A minibinder against a Kytococcus tetratricopeptide repeat protein

A leucine on one of the target's helices lay between the binder's first and third helices, in a hydrophobic patch fringed by charged residues. The target was a tetratricopeptide repeat group 5 domain-containing protein from Kytococcus, possibly a single domain of it, and the binder had 63 residues. All structures and binding effects here were computed, not measured, and may be mistaken.

Target sequence: MEDEISAGWAGVDQADPTATIEYFRAWRDRDPGSGVLTFELASAYDWAGREQEAIPLYEQAIRSGLAADRDRQARIQLGSSLRNVGHPAEAAEVLRGAVADYPDSGAAVCFLALALAELGEGREATGRLITLVTERQVDDDVADYRRPLSAYAQELWAEGG

Starting binder: SDDDDEDAIVDLFAPVVGYLLDEDGDEEEPKAELERVASKNPKLWFFYQKNKKAIYKILKSVK

Modelled complex:
Amino acid sequence: MEDEISAGWAGVDQADPTATIEYFRAWRDRDPGSGVLTFELASAYDWAGREQEAIPLYEQAIRSGLAADRDRQARIQLGSSLRNVGHPAEAAEVLRGAVADYPDSGAAVCFLALALAELGEGREATGRLITLVTERQVDDDVADYRRPLSAYAQELWAEGG
Amino acid sequence: SDDDDEDAIVDLFAPVVGYLLDEDGDEEEPKAELERVASKNPKLWFFYQKNKKAIYKILKSVK
């Protein structure tokens, strides 16, 4: 299975993603109950910029009960696709769930912040990003100011309303 | 594993946070740094190009 999945992505070209989409469509036709193959087909549509077609496939894959790593990826990618097709409120809802279930996922926080920015919730987006960067200690200078930055982030969320 | 890609995405937001904390910040400084960081690998460059409008909205959202 994993070798066949890698083969589907081999030589993929965003300018002409048809081969990758048809590859995973054919595999999923042979195993339509596979959440993994449904997720890969969704990802192929998403990579092609066909997010409207990817969304129901991501939702189906998630309902099938993906393993944690793929479930995290599917929720993040679903949120990204929802935002790209003009549904940032639904994106934020999905991504809040992903952040709740996968609190160590910095990517989920970043994608949530993007959705919040499109909703005009810039204070929450800002607070979440400052918190993420200070907790990761991405830079030694940031580590030196971690406590004051965390307090500032909390004030932004609490008083942004 | 996609863990390295996710960490790279998080690291891309460091210039955004630096700007948000800088009272005298120039909006163009983080944009230049974002492009420098994003150019480190093709997946990160693709992410940045696809999402830069939303990233720029964050830069403008708090004064």
């Amino acid at each position: 299975m994993e070798d066949e999945i890698s083969a589907g992505w081999a030589g993929v070209d965003q300018a002409d993603p048809t081969a990758t989409i048809e590859y995973f469509r054919a595999w999923r036709d042979r195993d339509p109950g596979s959440g993994v193959l449904t997720f890969e087909l969704a990802s192929a549509y998403d990579w092609a910029g066909r997010e409207q077609e990817a969304i129901p496939l991501y939702e189906q894959a998630i309902r099938s009960g993906l393993a944690a790593d793929r479930d995290r990826q599917a929720r993040i990618q679903l949120g990204s696709s929802l935002r790209n097709v003009g549904h940032p409120a639904e994106a934020a809802e999905v991504l809040r769930g992903a952040v709740a279930d996968y609190p160590d996922s910095g990517a989920a926080v970043c994608f949530l912040a993007l959705a919040l920015a499109e909703l005009g919730e810039g204070r929450e987006a800002t607070g979440r990003l400052i918190t993420l960067v200070t907790e990761r200690q991405v830079d030694d200078d940031v580590a030196d100011y971690r406590r004051p930055l965390s307090a500032y982030a909390q004030e932004l969320w609490a008083e942004g309303g | 594993s996609d863990d390295d890609d996710e960490d790279a995405i998080v690291d891309l937001f460091a210039p955004v946070v630096g700007y948000l904390l800088d009272e005298d910040g120039d909006e163009e400084e983080p944009k230049a740094e974002l492009e420098r960081v994003a150019s480190k690998n093709p997946k990160l460059w693709f992410f940045y190009q696809k999402n830069k409008k939303a990233i720029y909205k964050i830069l403008k959202s708090v004064k």

That leucine was the target's L114. Each round mutated the binder and was judged against the current lead, initially the starting design.

Round 1 tried F13I on helix 1, where the phenylalanine rested against the target's C110, L114 and L129. Predicted affinity decreased sharply, and no reliable pose emerged. A short, branched side chain probably could not fill the space occupied by the flat ring.

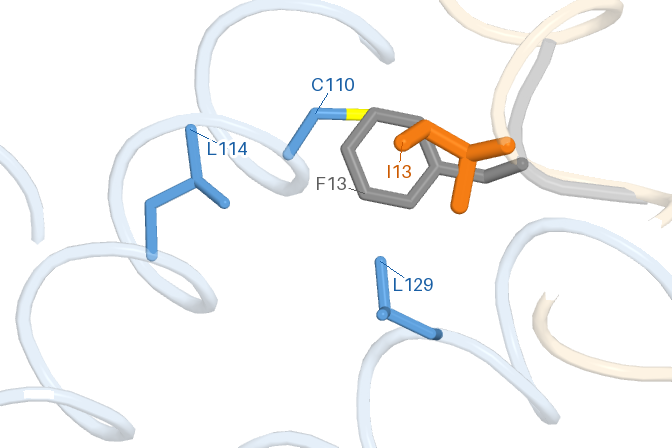
F13I beside the target's C110, L114 and L129, with the old side chain gray, the new one orange and target residues blue. Each close-up shows one of several predicted models, with close polar atoms joined by dashes; the text counts only contacts that most of the models share.

In round 2, V10Y replaced a valine nestled against the target's G106, L132 and R136. The variant was a far poorer predicted binder and could not be placed with confidence. Tyrosine was likely too large for a spot so close to the target's backbone.

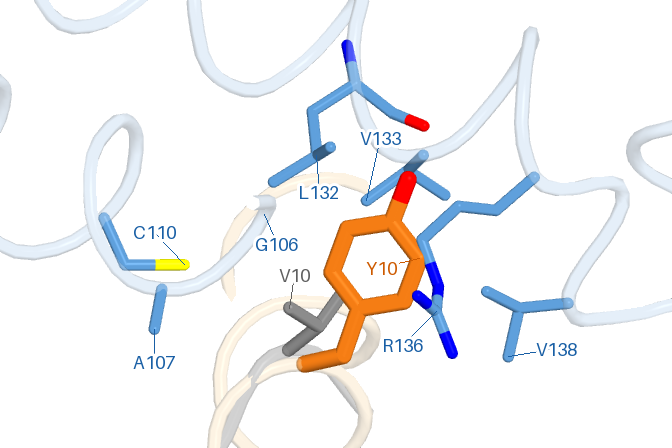
V10Y laid onto the earlier pose, near the target's G106, L132, V133 and R136.

Round 3 returned to the ring that met the target's C110, L114 and L129, this time with F13L. It badly underperformed in silico, again without a trustworthy pose. Since neither leucine nor isoleucine substituted, the ring's size and shape seemed to matter beyond hydrophobicity alone.

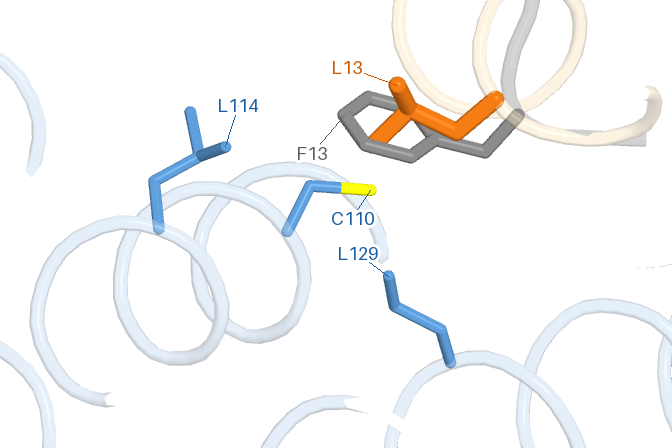
F13L with the target's C110, L114 and L129.

Round 4 made F46H on helix 3, where the phenylalanine touched the target's Q14. Predicted affinity increased greatly, and this became the current lead. The histidine lay against the target's W47 and hydrogen-bonded to its backbone, while the binder's P42 gained contact with the target's D13. A ring that can both pack and hydrogen-bond plausibly suited this partly polar edge better.

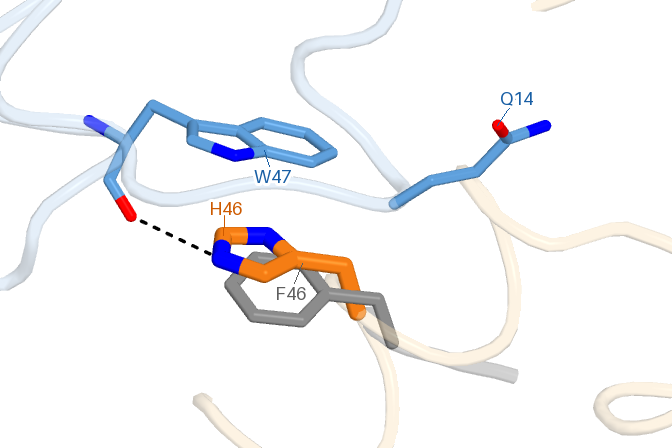
F46H with the target's Q14 and W47.

I55W, in round 5, altered a helix 3 residue that only grazed the target's L114. It was far inferior by the score. The tryptophan likewise only brushed L114, but contacts changed along helix 1. The binder's E6 and I9 gained some, while its V17, L20 and L21 lost the target's L129, T126 and I130, respectively. The added bulk may have shifted the binder's helices against each other.

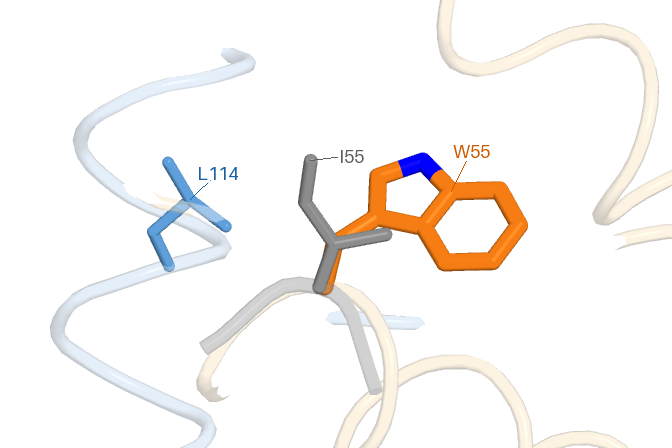
I55W next to the target's L114.

Round 6 combined F13I, K57M and S61N. The phenylalanine had contacted the target's C110, L114 and L129, the lysine its A117, and the serine its G122. Predicted affinity was much lower, with no dependable pose. F13I had been similarly costly alone, so little could be learned about the other two.

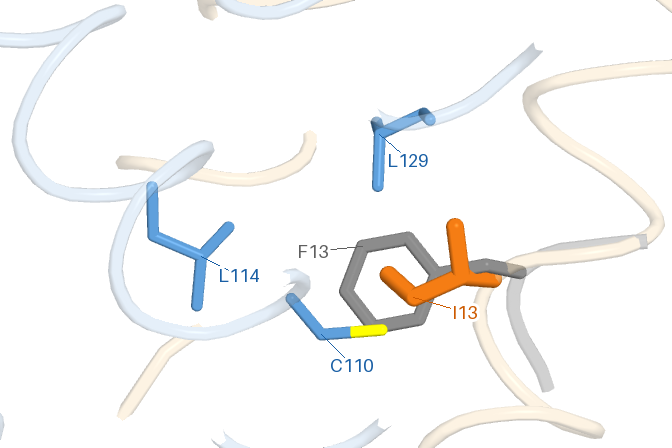
F13I from the combined variant, with the target's C110, L114 and L129.

In round 7, A54F changed a helix 3 alanine lying against the target's L114 and E118. The design underperformed by a wide margin in silico, and its placement was uncertain. The helix presumably approached the target too closely here to accommodate a ring.

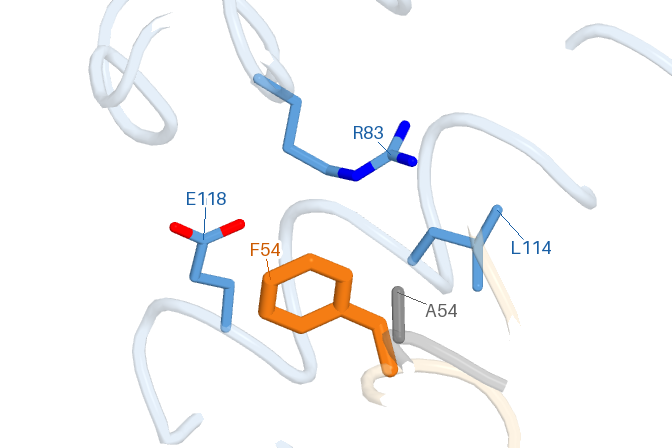
A54F near the target's R83, L114 and E118.

Round 8 tested S39A on helix 2, at a position with no persistent target contact. Predicted affinity was essentially unchanged, and the current lead stayed. The alanine also sat clear of the target, so the hydroxyl seemed to matter little.

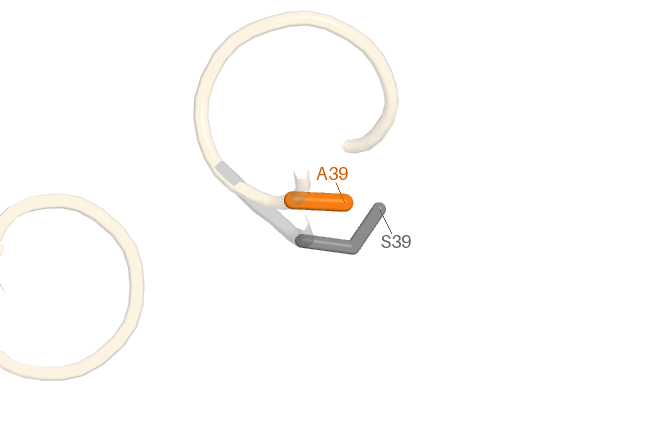
S39A, with no target residue close enough to draw.

Round 9 brought together D7T, V17M and A54R. The aspartate had paired with the target's R136 at the start but had no stable contact in the current lead. The valine touched the target's L129, I130 and V133, and the alanine its L114 and E118. This was a much poorer predicted binder, lacking a convincing pose. Crowding at position 54 would fit the A54F result, though no single mutation could be blamed.

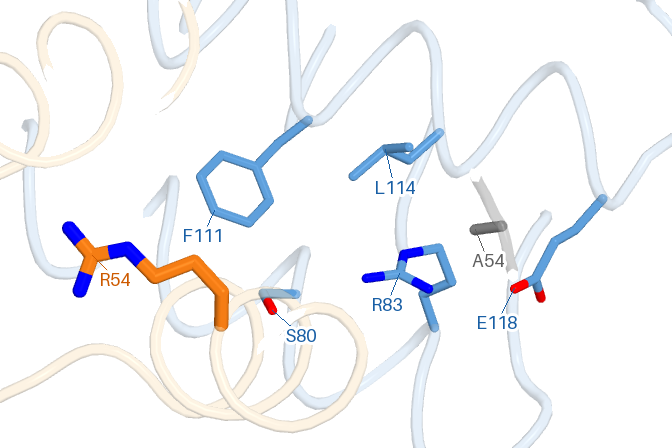
A54R laid onto the earlier pose, near the target's S80, R83, F111, L114 and E118.

Round 10 put I55R at the isoleucine that skimmed the target's L114. Predicted affinity decreased steeply, and no pose was credible. With tryptophan also costly here, I suspect the isoleucine supported the binder's own packing, which a bulkier or charged side chain would disturb.

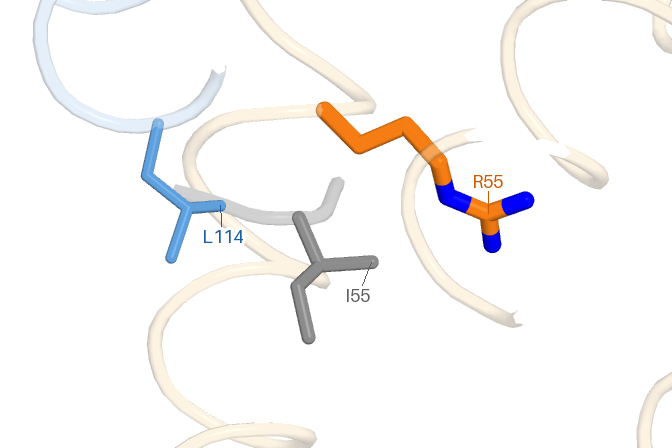
I55R laid onto the earlier pose, beside the target's L114.

F47D, in round 11, replaced a helix 3 ring that covered the target's F111 and L114. The variant was greatly inferior by the score and found no well-defined pose. It likely lost hydrophobic packing while setting a carboxylate against a surface unable to solvate it.

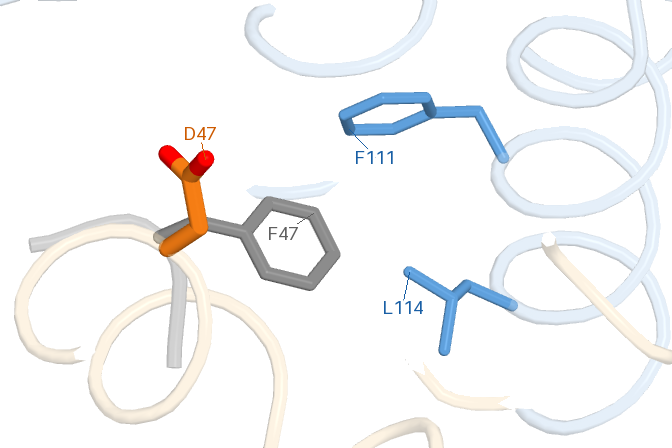
F47D laid onto the earlier pose, with the target's F111 and L114.

Round 12 took D7T by itself, at the aspartate with no lasting contact in the current lead. It performed about equally in silico and was not kept. The threonine made no lasting contact either, which pointed to V17M, A54R or both as the trouble in round 9.

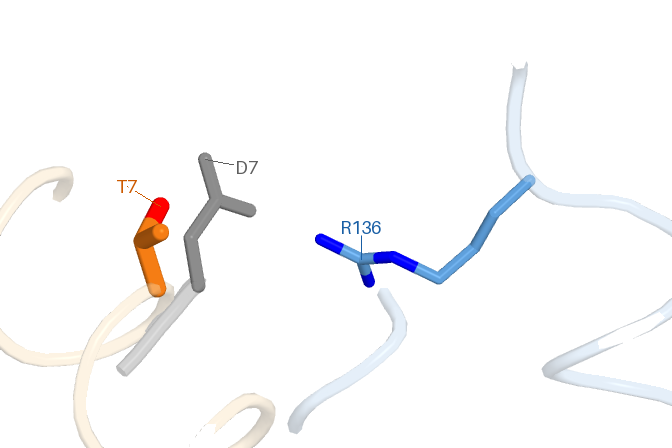
D7T near the target's R136.

In round 13, V17I added a carbon to the valine facing the target's L129, I130 and V133. Predicted affinity was lower. The isoleucine kept L129 and V133 but lost I130, while the binder's I55 settled against the target's L114. The fit was apparently snug enough that one extra methyl disturbed it.

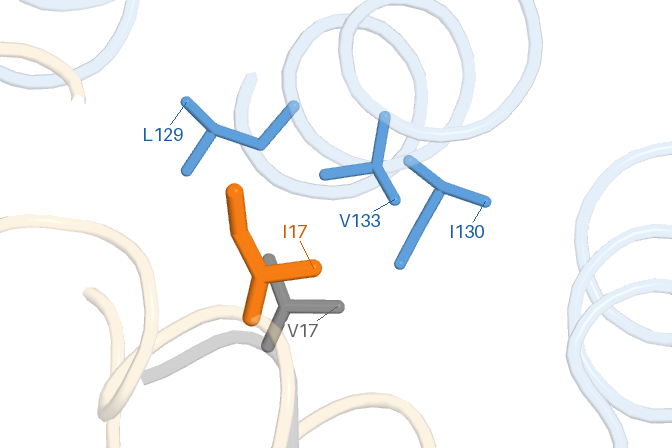
V17I with the target's L129, I130 and V133.

Round 14 introduced E23P in the loop after helix 1, where the glutamate had no regular contact with the target. The variant was superior by the score and became the current lead. The proline made no regular contact either, so the interface did not explain the gain. It may have stiffened the loop or helpfully removed a negative charge.

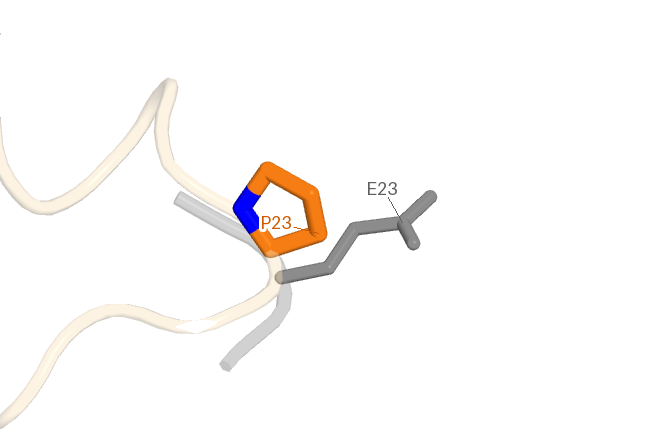
E23P, with no target residue within drawing range.

Round 15 made K43G, at a helix 3 lysine that leaned on the target's W47. Predicted affinity decreased. Glycine scarcely reached the tryptophan, and probably both gave up the packing of lysine's aliphatic stem and loosened the helix.

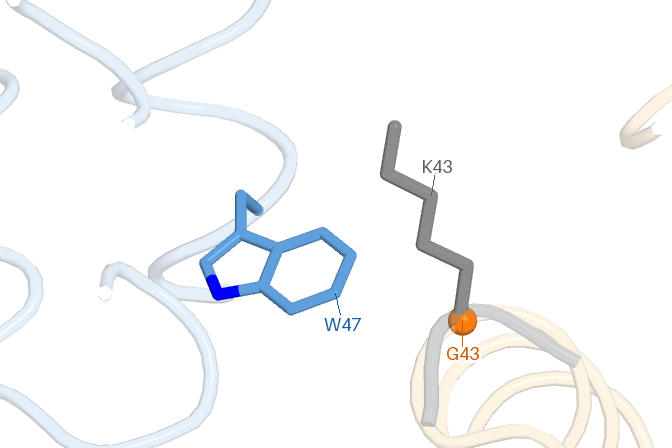
K43G beside the target's W47.

Round 16 combined E6R, D11E and V62I. The glutamate had formed a salt bridge with the target's R72 and touched its A107, the aspartate had paired with its R136, and the valine had rested on its R123 and T126. The result was far inferior by the score. The binder's new R6 sat near the like-charged R72, its E11 no longer held R136, and its I62 kept the valine's contacts. Its D2 also lost a hydrogen bond to the target's Q73. Spoiled charge pairing was the likeliest cause, though none of the mutations was tested alone.

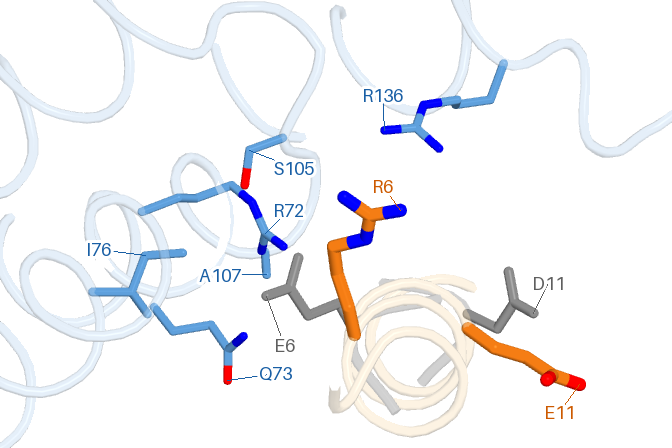
E6R and D11E, with target residues including R72, Q73, A107 and R136.

In round 17, A54V modestly enlarged the alanine against the target's L114 and E118. It was a poorer predicted binder. The valine kept both contacts and the binder's I9 gained the target's F111, but the binder's L21 and K57 lost the target's Y152 and E118, respectively. Every larger residue tried here came with a loss, suggesting room for little more than a methyl.

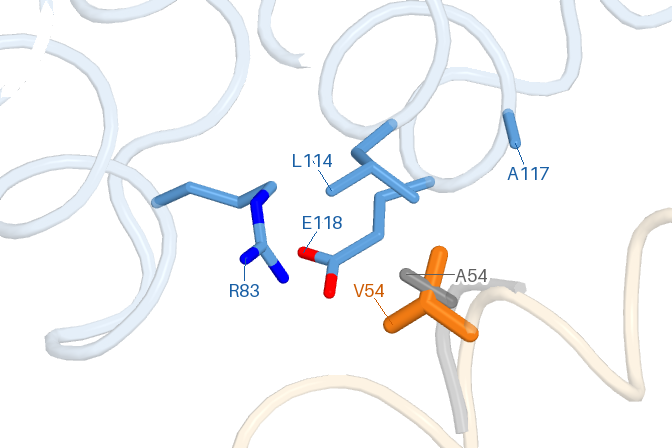
A54V with the target's R83, L114, A117 and E118.

Round 18 joined L12F and G18A on helix 1 with P30A on helix 2, all at positions without sustained target contact. The variant outperformed the current lead in silico and replaced it. The new side chains also lacked such contact, although the binder's I9 now lay against the target's F111. Alanine favors helices more than glycine or proline does, and phenylalanine might have improved internal packing, but their contributions could not be separated.

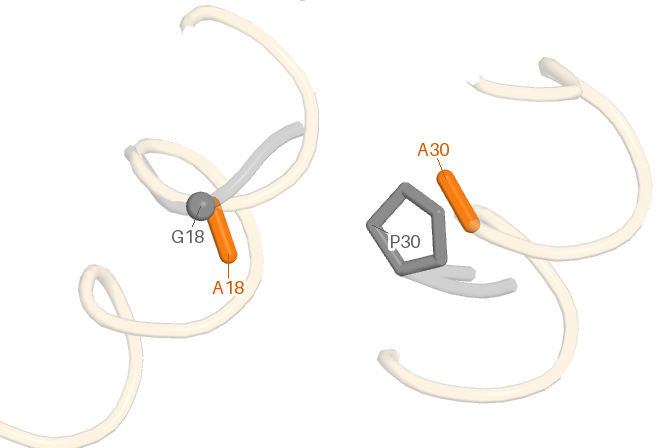
G18A and P30A, with no target residue near enough to draw.

Round 19 tried I58M, at a helix 3 isoleucine set among the target's A113, L114, A117 and L129. Predicted affinity was lower. Methionine kept those neighbors, the binder's K57 gained a hydrogen bond to the backbone of the target's E118, and its V62 picked up the target's R123. The contacts therefore did not account for the loss, though a more flexible side chain may have fitted less firmly.

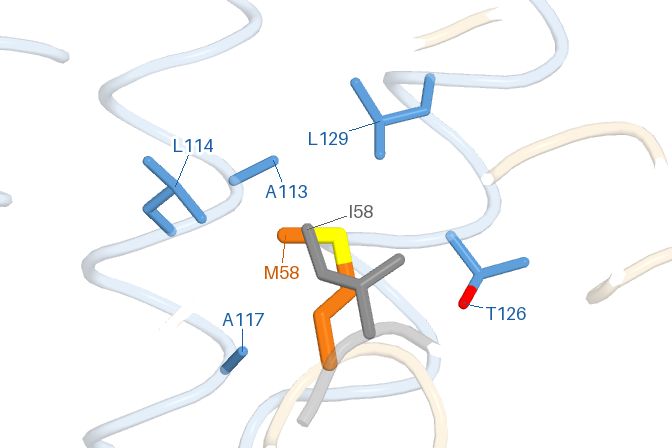
I58M with the target's A113, L114, A117, T126 and L129.

The best design was the lead from round 18, carrying L12F, G18A, E23P, P30A and F46H. Its predicted affinity was far higher than that of the starting design, and its interface was modelled with confidence.

Final binder: SDDDDEDAIVDFFAPVVAYLLDPDGDEEEAKAELERVASKNPKLWHFYQKNKKAIYKILKSVK

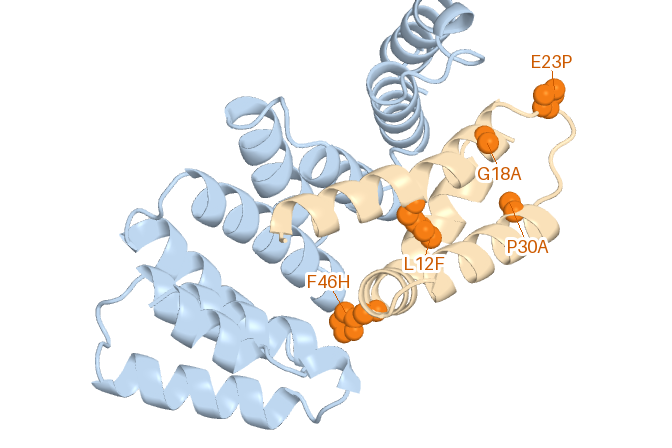
The final complex, with the target pale blue, the binder pale orange and side chains that differ from the start as orange spheres.

For this target, the predictions favored a closely fitted hydrophobic center. The binder's F13 and F47 supplied rings around the target's C110, F111, L114 and L129. Compact side chains suited the close approaches, with valine at binder positions 10 and 17 and alanine at 54, while isoleucine was preferred at 55 and 58. The binder's L21, never mutated, extended this surface to the target's I130, L149 and Y152.

At the rim, the predictions favored polar partners, most clearly histidine at binder position 46 for the target's W47 and its backbone, with lysine preferred over glycine at 43. In the final model, the binder's D3 and E6 paired with the target's R72, and its D7 and D11 with R136, although D7 had appeared replaceable. The binder's K50 met the target's D46 and E51, and its N51 hydrogen-bonded to the target's R83.

The models argued against trading the central rings for aliphatic or charged residues, enlarging the snug positions and, less certainly, placing positive charge opposite the target's R72. Apart from the histidine, the predicted gains came from outside the interface, possibly by steadying the binder's own loop and helices.